Let's begin with a tryptophan. It sits on a helix of our target, an antirestriction protein from Pseudomonas, where its broad ring shares the surface with both hydrophobic and charged residues.

Here is the target: MSCVFRSFGRYSVTIEQYAQNVMRESCAAYSGGLWDYYELSNAGFYMVPTGADTYQVSRSNYFEGELSAEAVGIMVTLAAIMTAWGRYEIDLMGLRYESLIDYAREHAEWPLIRAALD

And here is our starting nanobody: QVQLQQSGGGLVQAGGSLRLSCAASGRTYSYPAIGWFRQAPGKEREFVGGIETFLGSTTYADSVRGRFTISRDDAKATVYLQMNSLKPEDTAVYYCATKRGPFPSTDPEKYTIWGQGTQVTVSS

Computed backbone of the complex, before any changes:
Amino acid sequence: MSCVFRSFGRYSVTIEQYAQNVMRESCAAYSGGLWDYYELSNAGFYMVPTGADTYQVSRSNYFEGELSAEAVGIMVTLAAIMTAWGRYEIDLMGLRYESLIDYAREHAEWPLIRAALD
Amino acid sequence: QVQLQQSGGGLVQAGGSLRLSCAASGRTYSYPAIGWFRQAPGKEREFVGGIETFLGSTTYADSVRGRFTISRDDAKATVYLQMNSLKPEDTAVYYCATKRGPFPSTDPEKYTIWGQGTQVTVSS
Repeated sequence: MSCVFRSFGRYSVTIEQYAQNVMRESCAAYSGGLWDYYELSNAGFYMVPTGADTYQVSRSNYFEGELSAEAVGIMVTLAAIMTAWGRYEIDLMGLRYESLIDYAREHAEWPLIRAALD
Repeated sequence: QVQLQQSGGGLVQAGGSLRLSCAASGRTYSYPAIGWFRQAPGKEREFVGGIETFLGSTTYADSVRGRFTISRDDAKATVYLQMNSLKPEDTAVYYCATKRGPFPSTDPEKYTIWGQGTQVTVSS
């Protein structure tokens, strides 16, 4: 039973697929690979790509910037939860989003993460 | 149960400014979007602008863009509509509303919880 299943249950595959899709759309150099999963003490969850220490990110909102693997992981996970929340409109998505956004606001790269999501 | 309490409004001369407030109580994370609507006599409610309350992203109707600004105070669970450069055409009852899900919508039928309404009257 995967770490993501503890956070999202039946939606866990959807969250993983959405996060990987956002990564493919946002980073031309990303070609797949393994992800590390993180559970937060505030019940948040995020996943982080393992293929590089940093990634050059380009988004449809015209954001361009270099983010650490952890920062890009937080960004794509937030985007994935938001997409799933828009589709399913269940309270679980709002809970996970709130927990992760609270963590992300304290991250050193928050200005870049926010800009990429905006 | 989420409830929205509005305040502000009133009579102002053209070119003037007003700020409306929309305070949420019982708020849940399932209602992160606040929309502002207005209704002039004999007209349907029209979208004015909206905010997603986690990131603060905003959208505006073309008729108010550049003149109206939506902001928030998370500590007070309150969203504000700052209305500048007011015109007689802005005269209406203004409503804040919320819906389930993450994004504001221009369609008032998507909103399930409404504030009580606040009259704004702009004299020439």

Every structure and binding effect we discuss is computed, not measured. Numbering runs sequentially along each chain, with no antibody scheme. Swaps are always in the nanobody, and each mutant is compared with the baseline, the best design so far.

## Mutant 1: Y29M/P102R

We swap a tyrosine in the CDR1 loop and a proline in CDR3. Neither has contacts we can trust, since the starting nanobody cannot be placed reliably on the target. Predicted affinity decreases. The mutant's placement is also uncertain, so we have no structural explanation.

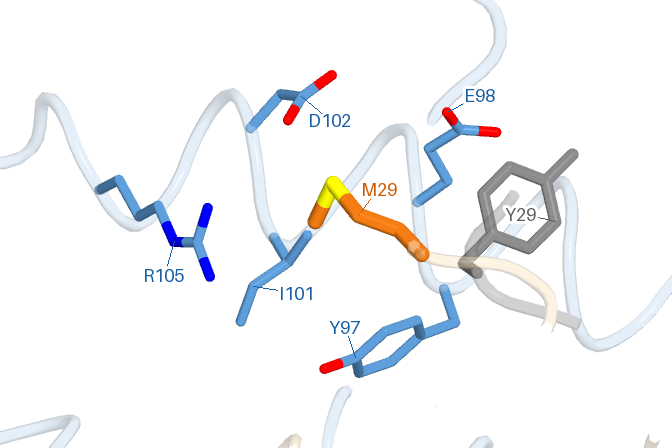
Y29M near target Y97, E98 and D102, with the old binder laid onto the new pose; the old side chain is gray, the new orange and the target blue. These views use one predicted model apiece and draw its polar contacts as dashes; a bond that most other predictions lack is treated as absent in the text.

## Mutant 2: S30A

Back at the start, we take the hydroxyl off S30 in CDR1, whose partners are unknown. Predicted affinity is essentially unchanged, and the placement stays unresolved. We keep the serine.

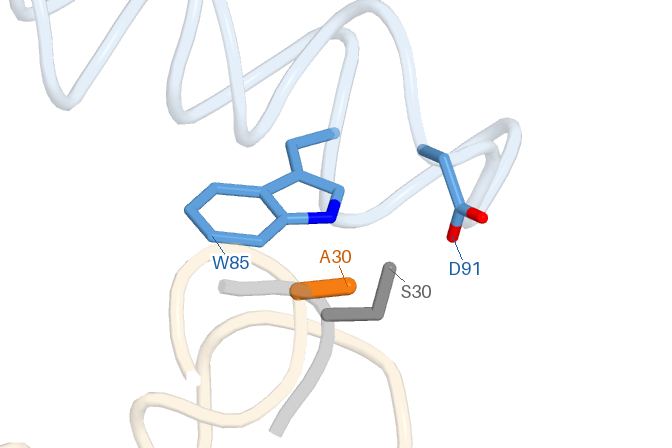
S30A, with target W85 and D91.

## Mutant 3: Y29V/R100G

Now we shrink two large residues, in CDR1 and CDR3, again without known contacts. This mutant is predicted to bind more tightly and becomes the baseline. We also get a credible complex: V29 rests against target G94, L95 and E98, and G100 makes a backbone hydrogen bond to target W85. This comparison alone cannot separate the swaps.

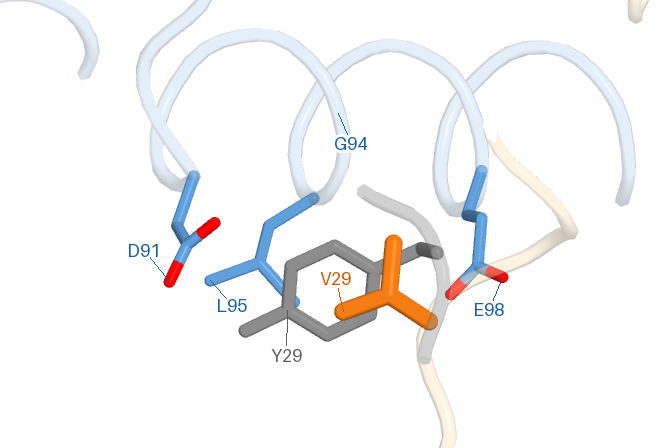
Y29V beside target G94, L95 and E98.

## Mutant 4: V29Y

Suppose that valine, against target G94, L95 and E98, goes back to tyrosine. Predicted affinity increases, and we keep the swap. The ring reaches target W85 and D91 as well as G94, probably covering more surface. Our baseline now differs from the start only by R100G, so that swap accounts for the progress so far.

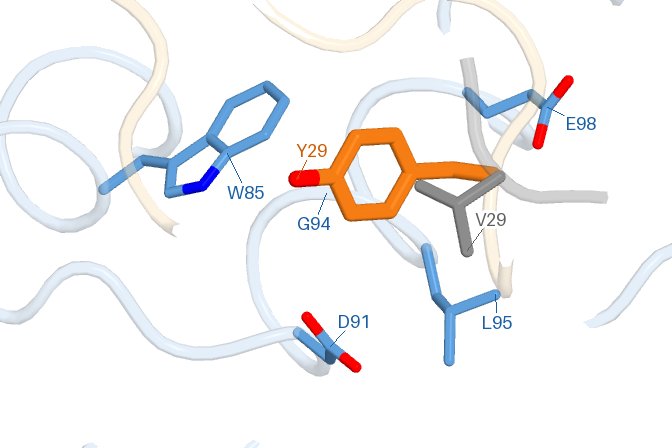
V29Y among target W85, D91, G94, L95 and E98.

## Mutant 5: S30A

In this baseline, S30 hydrogen-bonds to target E98 through both backbone and side chain. With alanine there, the nanobody is predicted to bind more weakly. A30 keeps the backbone bond and touches target Y97 and E98, but that apparently cannot replace a hydroxyl bonded to a carboxylate.

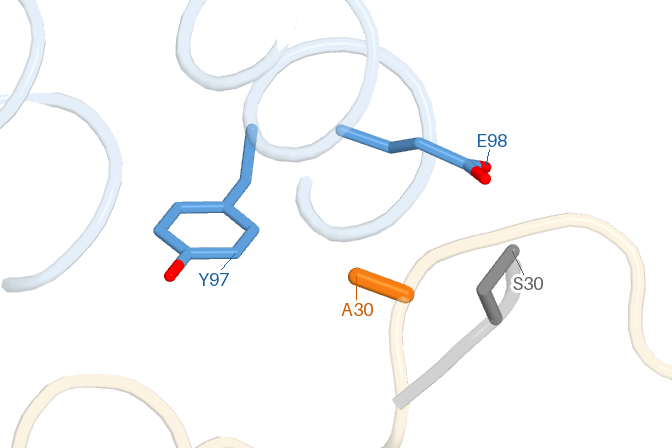
S30A next to target Y97 and E98.

## Mutant 6: P102A

P102 in CDR3 lies against target M82, W85 and G86. What happens with alanine? Predicted affinity decreases sharply, and the complex is no longer well defined. Proline's ring offers a compact nonpolar surface and restrains the backbone, and both may matter here.

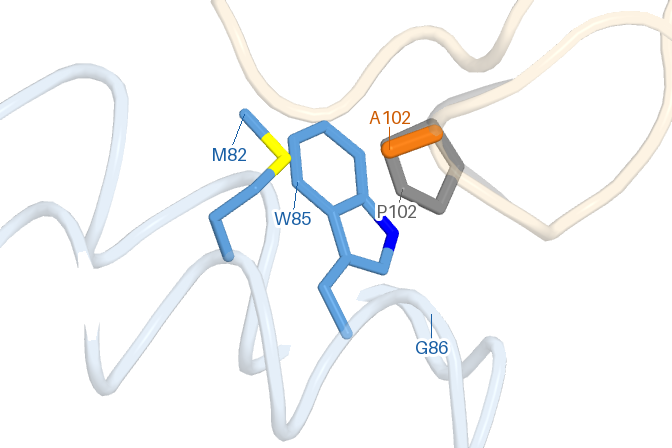
P102A laid onto the earlier pose, with target M82, W85 and G86.

## Mutant 7: Y29K

Next, lysine replaces the ring that covers target W85, D91 and G94. The mutant is predicted to bind more weakly. K29 lies along target E98 and forms a salt bridge with D102, while the nanobody's R27 pairs with target E98 and its F54 meets target W110. These additions seem not to repay the lost packing, perhaps because exposed charges are already comfortable in water.

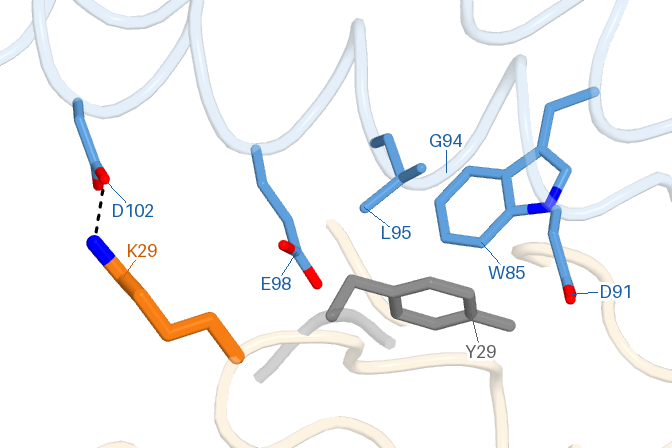
Y29K, with target W85, D91, E98 and D102.

## Mutant 8: Y31M

Y31 in CDR1 only grazes target R105, and we make it methionine. Predicted affinity increases, giving us a new baseline. M31 has no lasting contact itself, but the nanobody's Y29, S30 and F54 gain packing on target E98, Y97 and W110, respectively. The benefit looks indirect, as though removing the ring lets the loops settle.

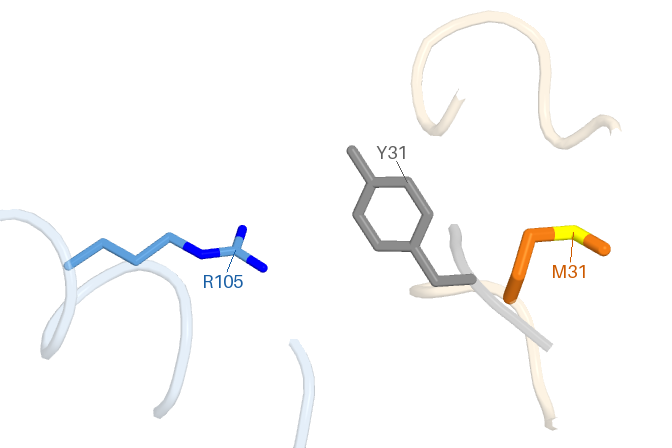
Y31M near target R105.

## Mutant 9: R27D/S30H/G100I/P102I

In CDR1, R27 brushes target D91 and L95, and S30 touches target Y97. In CDR3, G100 bonds to target W85 through the backbone, and P102 sits on target W85 and G86. With all four swapped, the nanobody is predicted to bind far more weakly and has no reliable placement. Losing the proline is a plausible cause, though any of the others may contribute.

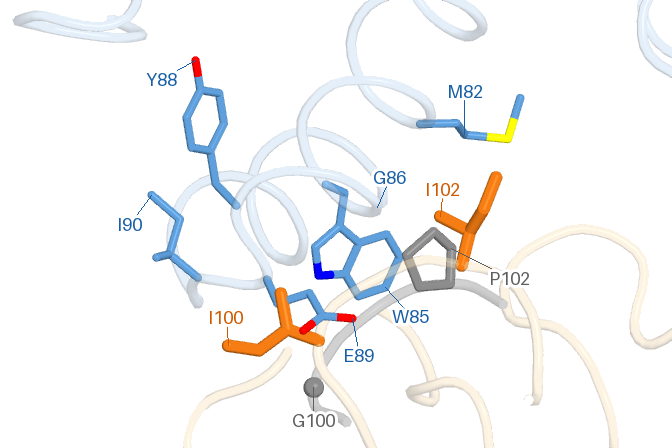
G100I/P102I laid onto the earlier pose, near target M82, W85, G86 and E89.

## Mutant 10: P102L

Here only the proline on target W85 and G86 changes, this time to leucine. We see a large decrease in predicted affinity, with no trustworthy complex. Since both alanine and leucine fall short, hydrophobicity seems insufficient. Proline's shape or stiffness is probably what counts.

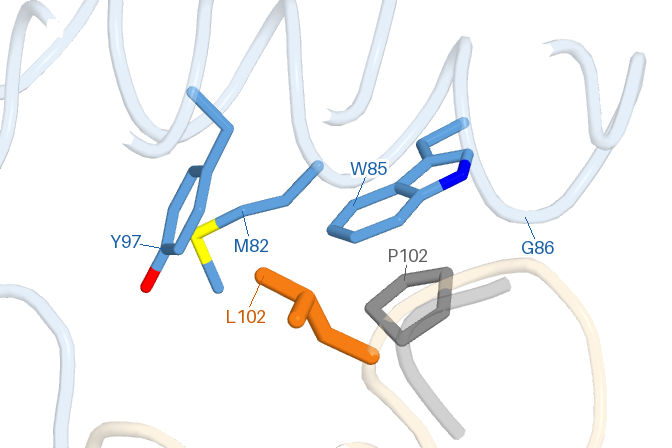
P102L, with target M82, W85, G86 and Y97.

## Mutant 11: R27V/L55Y

R27 skims target D91 and L95, while L55 in CDR2 leans on target R114 and D118. Swapping both gives a mutant predicted to bind much more weakly. V27 finds no stable partner, and Y55 touches target M82 and D118 and hydrogen-bonds to the backbone of L117. Nearby, the nanobody's T53 loses target Y97, and its F54 trades target I101 and W110 for W85. The bulkier tyrosine may be disturbing CDR2, although we cannot rule out R27V.

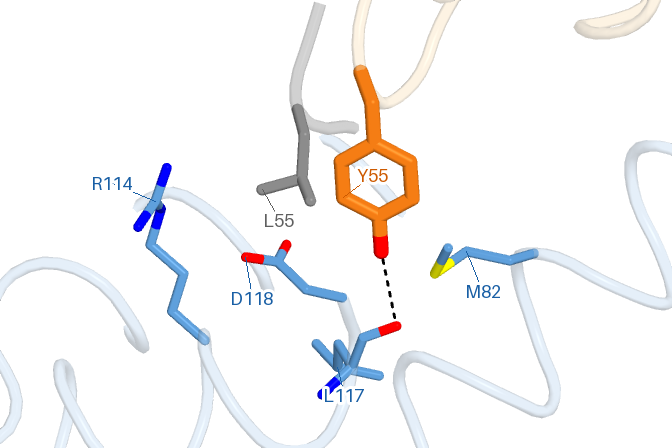
L55Y among target M82, R114, L117 and D118.

## Mutant 12: T53I/F54Y

Staying in CDR2, T53 touches target W85 and Y97, and F54 nestles among target M82, Y97, I101, W110, R114 and L117. With isoleucine and tyrosine, predicted affinity decreases steeply. Of those partners, I53 keeps only W85, and Y54 keeps M82, Y97 and L117. The nanobody's S30 and L55 also lose contacts, though P102 gains target M82. Perhaps a hydroxyl fits poorly in this largely nonpolar patch, but neither swap is tested alone.

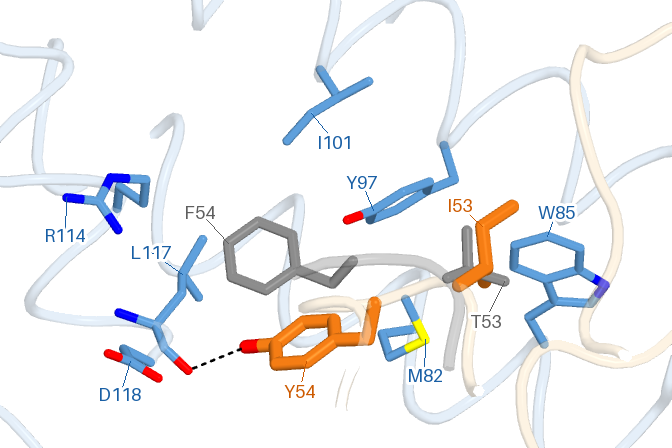
T53I/F54Y, with target M82, W85, Y97, I101 and L117.

## Mutant 13: Y29E/L55K/K99T/G101S

Y29 now covers target W85, G94, L95 and E98 and hydrogen-bonds to D91. L55 meets target R114 and D118, K99 forms a salt bridge with target E89, and G101 lightly touches target W85 and E89. After these swaps, the nanobody is predicted to bind far more weakly, and its position becomes uncertain. Putting a negative charge near target acids while removing a salt bridge could explain this.

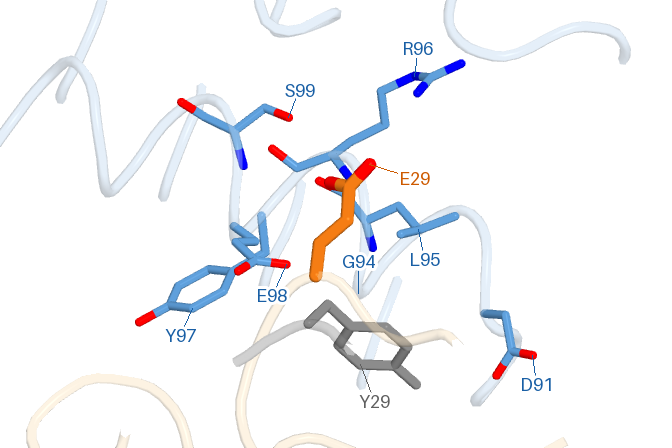
Y29E laid onto the earlier pose, near target D91, G94, L95 and E98.

## Mutant 14: Y29I/E52G/G56L/G100R

We replace that same tyrosine, along with G100, which has its backbone bond to target W85, and E52 and G56, two CDR2 residues without steady contacts. Predicted affinity increases, and all four swaps enter the baseline.

The nanobody shifts on the target. I29 packs against target W85, G94 and L95, L56 reaches target M82, and G52 remains out of contact. R100 keeps the backbone bond and adds a salt bridge to target D91. Elsewhere, S30 and T53 leave target Y97, S30 gains a hydrogen bond to target E98, and F54 exchanges target M82 for W85 and E98. No single swap gets the credit. But remember that removing this arginine helped earlier, so its value probably depends on its surroundings.

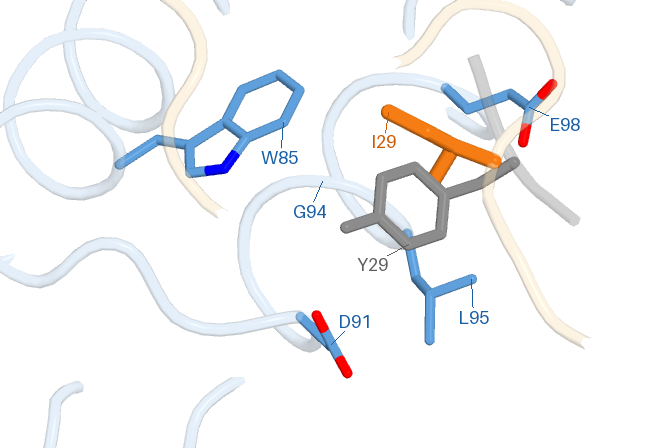
Y29I beside target W85, G94 and L95.

## Mutant 15: I29Y/M31Y/L56G/K99V

Three residues now revert: I29 on target W85, G94 and L95, M31 at the edge of target R105, and L56 on target M82. K99, paired with target E89, becomes valine. The mutant is predicted to bind much more weakly. Y29 touches target W85, G94 and E98, but the other three have no steady partners, and R100 loses its bridge to target D91. Losing both salt bridges and the L56 contact likely outweighs new packing by the nanobody's T28 and L55.

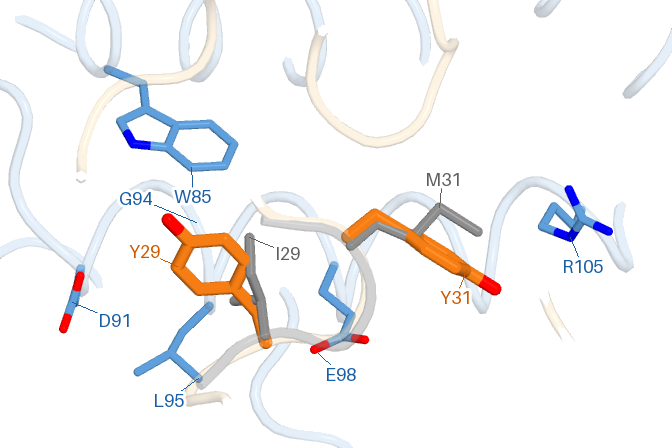
I29Y/M31Y, with target W85, G94, E98 and R105.

## Mutant 16: L55H

In the shifted baseline, L55 lies among target I101, W110 and L117. Make it histidine, and predicted affinity decreases. H55 hydrogen-bonds to target Y97 but gives up the leucine's packing, suggesting that nonpolar contact is worth more here.

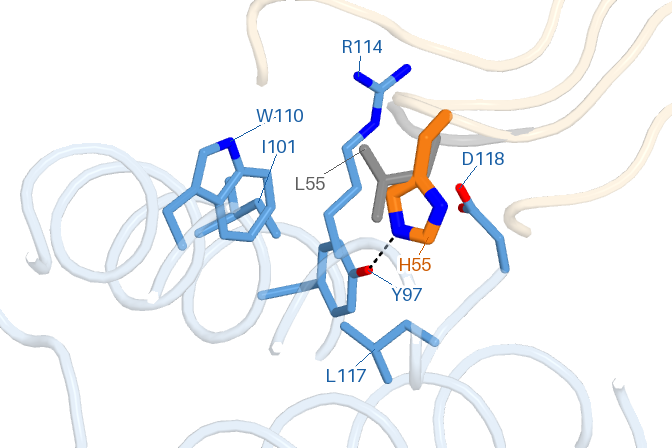
L55H among target Y97, I101, W110 and L117.

## What this target wants

Our best design is mutant 14, which carries Y29I/Y31M/E52G/G56L relative to the start and is predicted to bind far more tightly, in a confidently modelled complex.

Here is its sequence: QVQLQQSGGGLVQAGGSLRLSCAASGRTISMPAIGWFRQAPGKEREFVGGIGTFLLSTTYADSVRGRFTISRDDAKATVYLQMNSLKPEDTAVYYCATKRGPFPSTDPEKYTIWGQGTQVTVSS

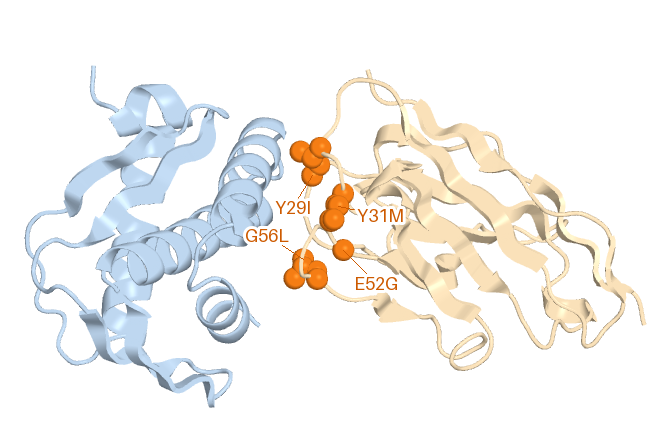
The whole final complex, with the target pale blue, the nanobody pale orange and side chains that differ from the start as orange spheres.

So we return to the tryptophan. The predictions favor surrounding target W85 with all three loops, through I29, T53, F54, R100 and P102. In CDR1, they favor a hydrophobic or aromatic residue at 29, serine at 30 to bond with target E98, and methionine over tyrosine at 31. In CDR2, they favor nonpolar side chains: F54 against target Y97 and I101, L55 against target W110 and L117, and L56 on target M82. In CDR3, they favor positive charges at 99 and 100, facing target E89 and D91, and proline at 102, which joins F103 over target G86.

They argue against replacing that proline, removing the hydroxyl at 30, putting a charge at 29, or adding polar groups at 54 and 55. Hold the preferences at 54, 56 and 99, and for arginine at 100, more loosely, because they rest on swaps made in combination.